Editing a nanobody against NADH-quinone oxidoreductase subunit C

Target, NADH-quinone oxidoreductase subunit C: MLNLQPLLDQFQATTSQFRDNVRVVVAADKAHALLTTLKEQHGFDMLVDITAVDYLEYEGATDRFGVVYCVLSTETGERLVVKTHVNEPNPTLPTATNLWRGADWMEREVFDMFGITFAGHPDLRRILMPEEFTSYPLRKDYPLKGRGERHNFPVITRSES

Starting nanobody: QVQLQESGGGLVQPGGSLRLSCAASGTIVKDSLMGWYRQAPGKERELVASIFGDQFISYAESVEGRFTISRDNVKNTLYLQMNSLKPEDTAMYYCRDLFTQSWGQGTQVTVSS

The predicted pose of the binder on its target:
């Protein structure tokens, strides 16, 4: 069982409660190093998900975006959630594709949905050639269900997990 | 092919300083996530410091305030300035390009009287 306190001390991180999960919250400039340590020294060999939240209209929020990594040790069955925050004008994190291959498509999806970049990601370079992303599937769903007048809505995330 | 060559290790007294260098080829240091790792006898290799761009610099707690990671973009070289060295810093030090997962061969740092 992983004792979190040494990691919290090492990376100046904190915990937060979210229903059934304890989350480690860390500053953006230390997030990749924390993830690296989890994989290399604590056996978190599987990346379950990368998601993001746009806090633009949330009361009390001081950050624009949350980025959430869910990692798992396949040996112990332990699951850990790591959250960091990034802000405009350049919401950027180093890519996690060096740690987990599954980060490739997960980071691309976050980029497509929120415009958060993952520096060093090989596929983001190809996406940034003259083709641009202009819509989100969720935004299209909202206009069709509600009014049918527009295909674009303010960004709304489906989940944080 | 990425090649990383460390230098600058050696024997130093407690409280002393060393500067490690890592000359890189086959990768561009300023465009990659670069790091220094160390491995003390009988221990696992651990991340000591990392740098990506100008805004993503991180240090292990045990070295923060004493070590400084930097790079020279013209020479395509990564550095680790190590000050106030302690016997606990004795280890083989490795340069790594974390995006390509490439390792150097290491340079020994020994801190003893």
């Amino acid at each position: 069982m992983l004792n979190l306190q040494p990691l919290l001390d090492q990376f100046q991180a904190t915990t937060s409660q979210f229903r059934d999960n304890v989350r480690v919250v860390v500053a953006a400039d230390k997030a990749h190093a924390l993830l690296t340590t989890l994989k290399e020294q604590h056996g978190f060999d599987m990346l379950v998900d990368i998601t993001a939240v746009d806090y633009l209209e949330y009361e009390g929020a001081t950050d624009r975006f949350g980025v959430v990594y869910c990692v798992l040790s396949t040996e112990t069955g332990e699951r850990l959630v790591v959250k960091t925050h990034v802000n405009e004008p350049n919401p950027t994190l180093p890519t996690a594709t060096n740690l987990w291959r599954g980060a490739d498509w997960m980071e691309r999806e976050v980029f497509d949905m929120f415009g958060i970049t993952f520096a060093g990601h090989p596929d983001l370079r190809r996406i940034l050639m003259p083709e641009e992303f202009t819509s989100y599937p969720l935004r299209k769903d909202y206009p069709l269900k509600g009014r049918g007048e527009r295909h674009n809505f303010p960004v709304i995330t489906r989940s944080e997990s | 092919q990425v090649q990383l060559q460390e230098s600058g290790g050696g024997l130093v007294q407690p409280g002393g300083s060393l500067r490690l260098s890592c000359a890189a080829s086959g990768t561009i240091v300023k465009d990659s996530l670069m790091g220094w790792y160390r491995q003390a006898p009988g221990k696992e290799r651990e991340l000591v410091a990392s740098i990506f761009g100008d805004q993503f610099i991180s240090y292990a707690e045990s070295v923060e305030g004493r070590f400084t990671i930097s790079r020279d973009n013209v020479k395509n070289t990564l550095y680790l300035q190590m000050n106030s060295l302690k016997p606990e810093d004795t280890a083989m030090y490795y340069c790594r390009d974390l995006f390509t997962q490439s390792w150097g061969q290491g340079t020994q740092v020994t801190v003893s009287s």

The site includes a helical stretch around target Asp29, His32 and Glu40, strand residues Thr92, Pro94 and Ala119, and loop residues Thr95, Asn98 and Leu99. All structures and binding effects here are computed predictions, not experimental measurements. Numbering is sequential along each chain and follows no antibody scheme. Each round edits the nanobody and compares the result with the working design, the best so far.

Round 1 changes CDR2 phenylalanine 56 to tyrosine. Phe56 lies against target Ala28, Asp29, Thr92, Leu93 and Pro94. Does this weaken or strengthen the association?

Prediction: It weakens it greatly. No reliable pose emerges, and the edit is dropped. The added hydroxyl may lack room or a hydrogen-bond partner.

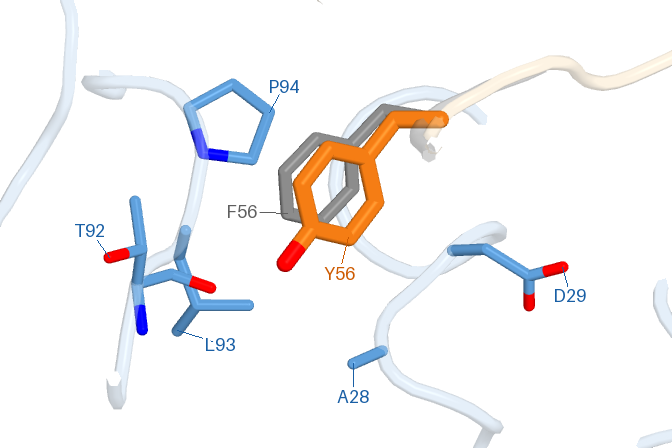
Phenylalanine 56 to tyrosine, overlaid on the earlier pose near target Asp29 and Pro94, with the old side chain gray, the new orange and target residues blue. The close-ups each come from a single predicted structure, whose polar contacts are dashed; the text follows the consensus of the predictions, so the two can differ.

Round 2 changes isoleucine 57 to arginine in CDR2, and arginine 96 to histidine, leucine 98 to serine and phenylalanine 99 to serine in CDR3. Ile57 grazes target Asp29, Arg96 forms a salt bridge with Glu40, Leu98 makes a backbone hydrogen bond to Asn98, and Phe99 rests on Pro94 and Thr95. Is the set beneficial, detrimental or neutral?

Prediction: Strongly detrimental. The binding mode becomes uncertain, and the set is discarded. Giving up a salt bridge and an aromatic ring could both matter, but no edit can be singled out.

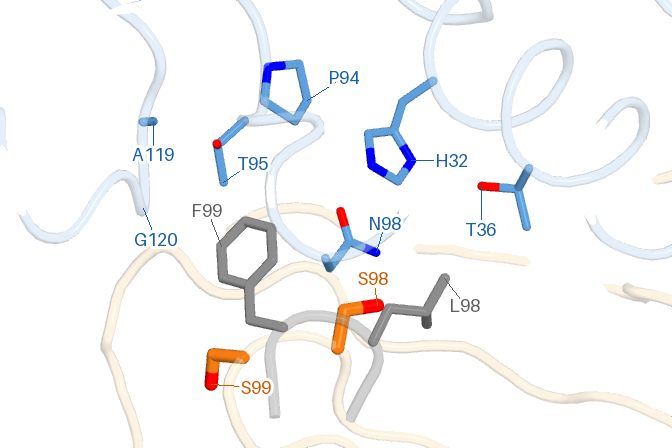
Phenylalanine 99 and leucine 98 to serine, overlaid on the earlier pose near target Pro94, Thr95 and Asn98.

Round 3 changes phenylalanine 52 to tryptophan and isoleucine 57 to leucine, both in CDR2. Phe52 contacts target Pro94 and Ala119, while Ile57 brushes Asp29. What is the net effect on binding?

Prediction: A large loss. The model finds no convincing placement, and neither edit is kept. Tryptophan may be too bulky, though leucine could also contribute.

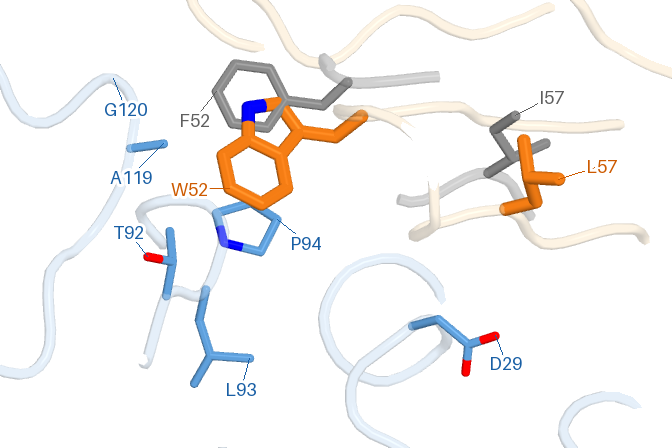
Phenylalanine 52 to tryptophan and isoleucine 57 to leucine, with target Asp29, Pro94 and Ala119.

Round 4 changes only phenylalanine 52, the contact with target Pro94 and Ala119, to valine. Is the association stronger or weaker?

Prediction: Much weaker. The pose is unreliable, so Phe52 stays. Valine is nonpolar but probably too short to cover this patch.

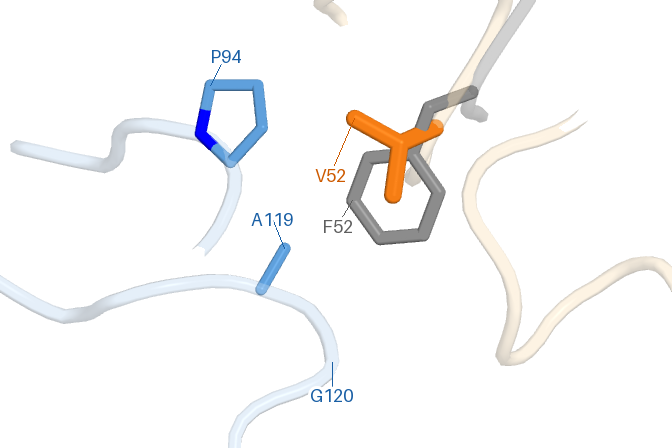
Phenylalanine 52 to valine, with target Pro94 and Ala119.

Round 5 changes phenylalanine 56, which sits between target Asp29 and the Pro94 strand, to glutamate. Which label fits: beneficial, detrimental or neutral?

Prediction: Highly detrimental. No clear complex is modelled, and the edit is dropped. Negative charge near Asp29 is probably unwelcome. Since tyrosine also fares badly, this spot seems to want a side chain without polar groups.

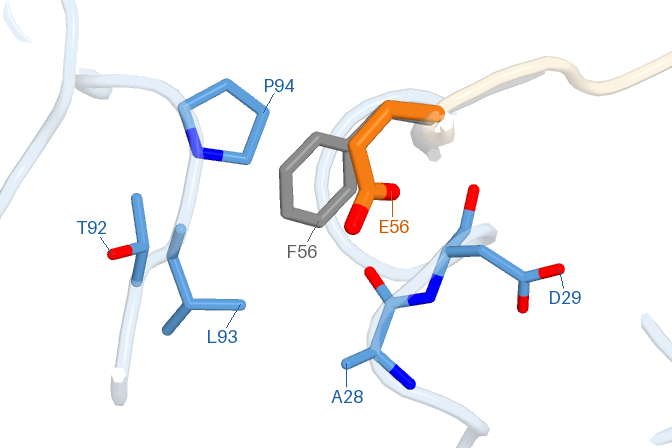
Phenylalanine 56 to glutamate, overlaid on the earlier pose near target Asp29 and Pro94.

Round 6 changes CDR1 leucine 33 to tyrosine and phenylalanine 52 to leucine. Leu33 touches target His32, and Phe52 covers Pro94 and Ala119. What happens to binding overall?

Prediction: A net gain, and this becomes the working design. Tyr33 reaches both His32 and Pro94, Leu52 keeps the old contacts, and nanobody Ser58 gains a hydrogen bond to the Asp29 backbone. Leucine may supply reach that valine lacks, but the two edits share the credit.

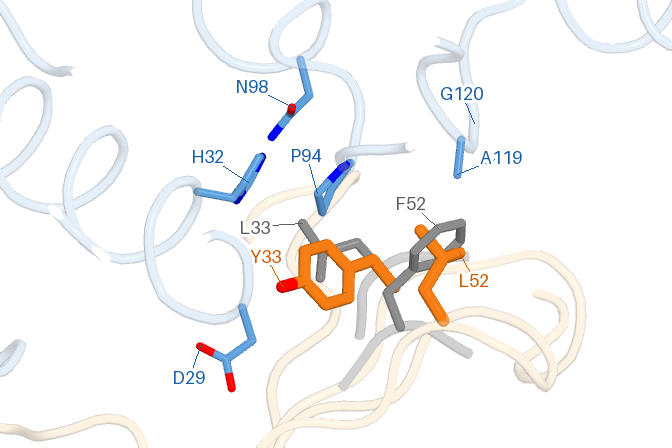
Leucine 33 to tyrosine and phenylalanine 52 to leucine, with target His32, Pro94 and Ala119.

Round 7 changes leucine 52, lying on target Pro94 and Ala119, to proline. Does the association strengthen or weaken?

Prediction: It weakens sharply. With no dependable pose, Leu52 is retained. Proline is short and constrains the backbone, which may distort CDR2.

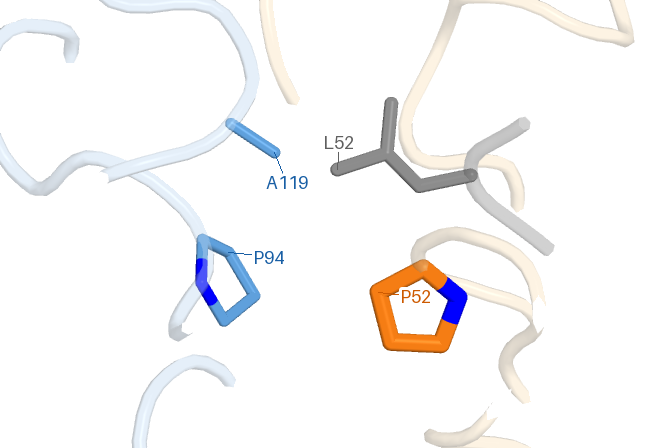
Leucine 52 to proline, with target Pro94 and Ala119.

Round 8 changes CDR2 serine 58 to lysine. Ser58 sits against target Asp29 and hydrogen-bonds to its backbone. Is this beneficial, detrimental or neutral?

Prediction: Strongly detrimental. The placement is uncertain, and the edit is discarded. Although lysine complements the charge of Asp29, it is probably too long for this close contact.

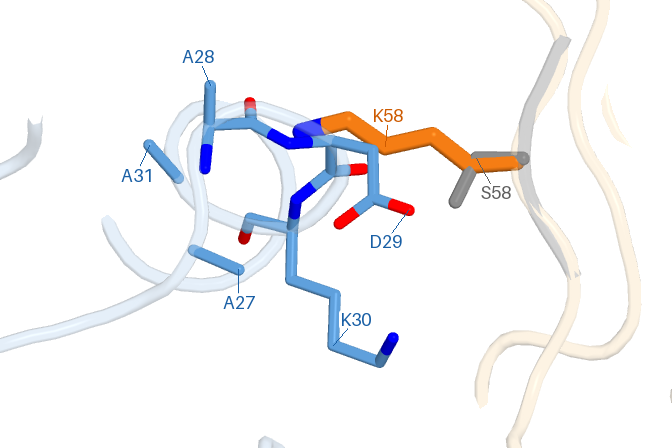
Serine 58 to lysine, overlaid on the earlier pose near target Asp29 and Lys30.

Round 9 changes tyrosine 33 to leucine and phenylalanine 99 to threonine. Tyr33 contacts target His32 and Pro94, and Phe99 now contacts Thr95, Asn98 and Gly120. What is the net effect?

Prediction: A large loss in binding. No trustworthy pose results, and both edits are dropped. Removing two rings may leave too little packing surface, though their shares cannot be separated.

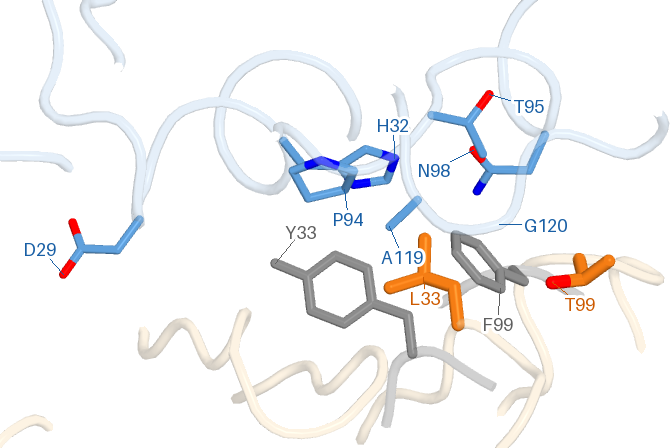
Tyrosine 33 to leucine and phenylalanine 99 to threonine, with target His32, Pro94 and Thr95.

Round 10 changes CDR3 glutamine 101 to leucine. In the working design, Gln101 only skims target Asn98 and Leu99. Does this weaken or strengthen the association?

Prediction: It strengthens it greatly, and the edit is carried forward. Leu101 settles against target Leu99, and nanobody Phe99 gains a backbone hydrogen bond to Asn98. Replacing a loosely engaged amide with a hydrophobic contact probably seats CDR3 better.

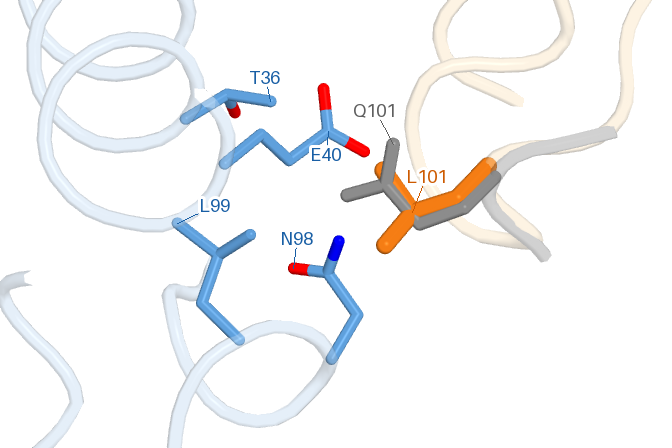
Glutamine 101 to leucine, with target Asn98 and Leu99.

Round 11 changes aspartate 31 to asparagine, tyrosine 33 to isoleucine, leucine 52 to glycine and glutamine 55 to arginine. Asp31, in CDR1, has no steady contact. Tyr33 touches target His32 and Pro94 and hydrogen-bonds to the Asp29 backbone. Leu52 rests on Pro94, and Gln55, in CDR2, grazes Asn90 and Thr92. Beneficial, detrimental or neutral?

Prediction: Highly detrimental. The binding mode is unresolved, and the set is dropped. Losing the side chain at 52 is a plausible cause, but it is not isolated here.

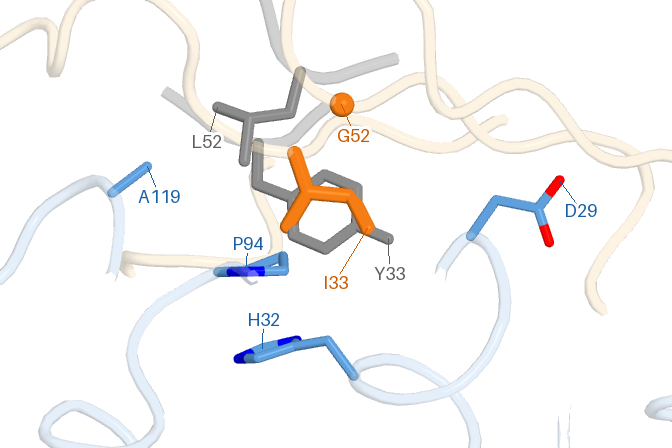
Tyrosine 33 to isoleucine and leucine 52 to glycine, with target Asp29, His32 and Pro94.

Round 12 changes tyrosine 33 to leucine, glutamine 55 to valine, leucine 98 to methionine and phenylalanine 99 to tyrosine. Tyr33 and Gln55 start with the contacts just described. Leu98 and Phe99 make backbone hydrogen bonds to target Asn98, and Phe99 also lies against His32, Pro94, Thr95 and Gly120. What is the net effect on binding?

Prediction: A gain, and all four edits enter the working design. Leu33 keeps His32 and Pro94 but loses the Asp29 bond. Val55 meets Thr92, Met98 reaches Ala33, and both Asn98 bonds persist. Tyr99 adds hydrogen bonds to the backbones of Thr95 and Ala119, suggesting its hydroxyl finds partners. No single edit can claim the gain, but leucine's acceptability at 33 casts suspicion on threonine in round 9.

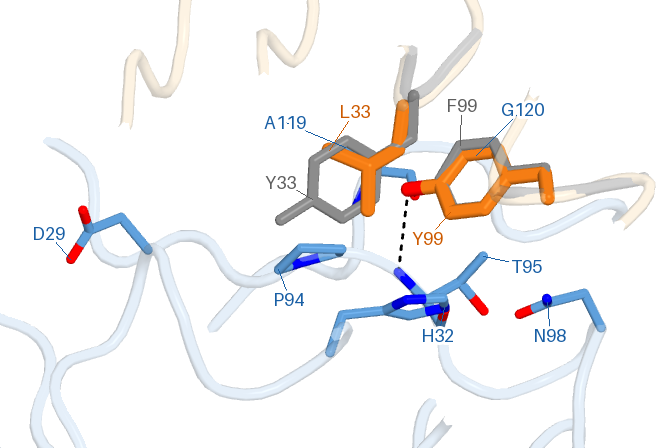
Phenylalanine 99 to tyrosine and tyrosine 33 to leucine, with target His32, Pro94, Thr95 and Ala119.

Round 13 changes tyrosine 99 to arginine. Tyr99 rests on target His32, Pro94 and Thr95 and hydrogen-bonds to Thr95, Asn98 and Ala119. Is the association stronger or weaker?

Prediction: Far weaker. No credible pose is found, so Tyr99 stays. Arginine can donate hydrogen bonds, but its flexible, charged side chain probably cannot replace the ring's packing.

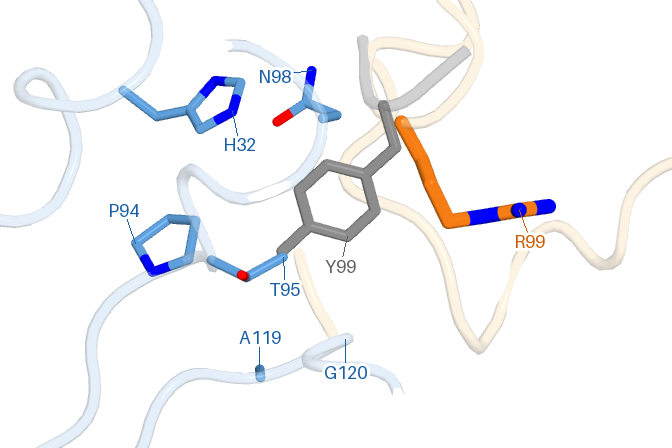
Tyrosine 99 to arginine, overlaid on the earlier pose near target His32, Pro94 and Thr95.

Round 14 changes serine 58 to glutamine. Ser58 now hydrogen-bonds to target Asp29 and Lys30. Is the edit beneficial, detrimental or neutral?

Prediction: Strongly detrimental, and it is not kept. Gln58 touches Asp29 but makes neither bond. Nanobody Val55 leaves Thr92, and Tyr99 trades His32 for packing against Asn98 and Gly120. The longer side chain seems to shift the interface.

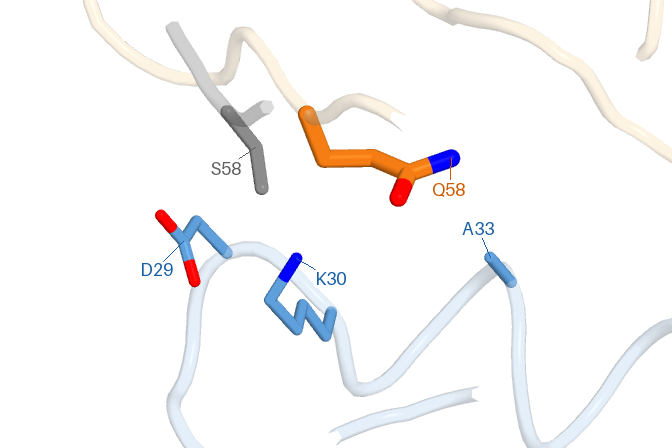
Serine 58 to glutamine, with target Asp29, Lys30 and Ala33.

Round 15 changes serine 58, with those same two hydrogen bonds, to threonine. What is the net effect?

Prediction: A large loss in binding, so Ser58 stays. Thr58 only grazes target Asp29 and Lys30. Nanobody Tyr99 gains packing against Asn98, but Val55 loses Thr92 and Tyr59 loses its backbone hydrogen bond to Lys30. Even one extra methyl group appears to crowd this spot.

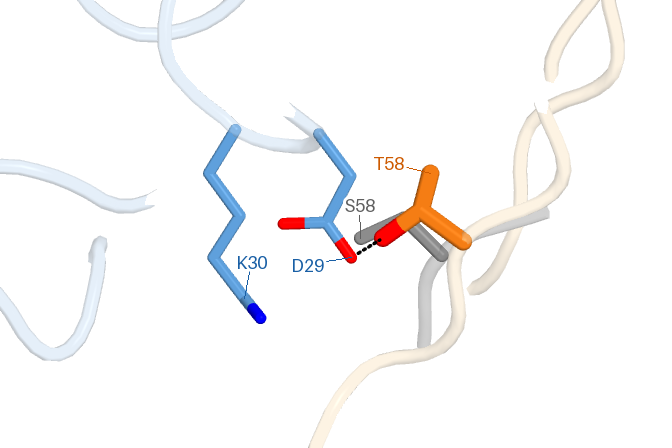
Serine 58 to threonine, with target Asp29 and Lys30.

The best design comes from round 12. It has a confidently modelled interface and is predicted to bind far better than the start: QVQLQESGGGLVQPGGSLRLSCAASGTIVKDSLMGWYRQAPGKERELVASILGDVFISYAESVEGRFTISRDNVKNTLYLQMNSLKPEDTAMYYCRDMYTLSWGQGTQVTVSS

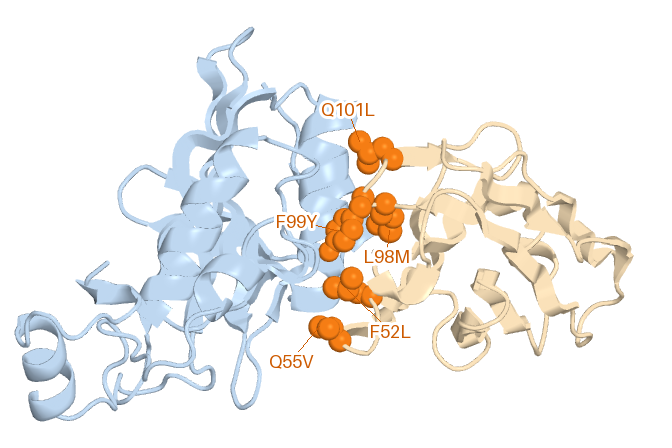
The final complex, with the target pale blue, the nanobody pale orange and side chains that differ from the start as orange spheres.

The predictions favor nonpolar packing around target Pro94, supplied by nanobody Phe56, Leu52 and leucine or tyrosine at 33. They favor an aromatic ring at 99, where tyrosine also bonds to the target backbone, leucine at 101 against target Leu99, and a small serine at 58 beside Asp29 and Lys30. Val55, Met98 and the salt bridge from Arg96 to target Glu40 belong to the best design, though none is tested alone. The same predictions argue against polar groups at 56, short side chains at 52, loss of the ring at 99 and anything larger than serine at 58.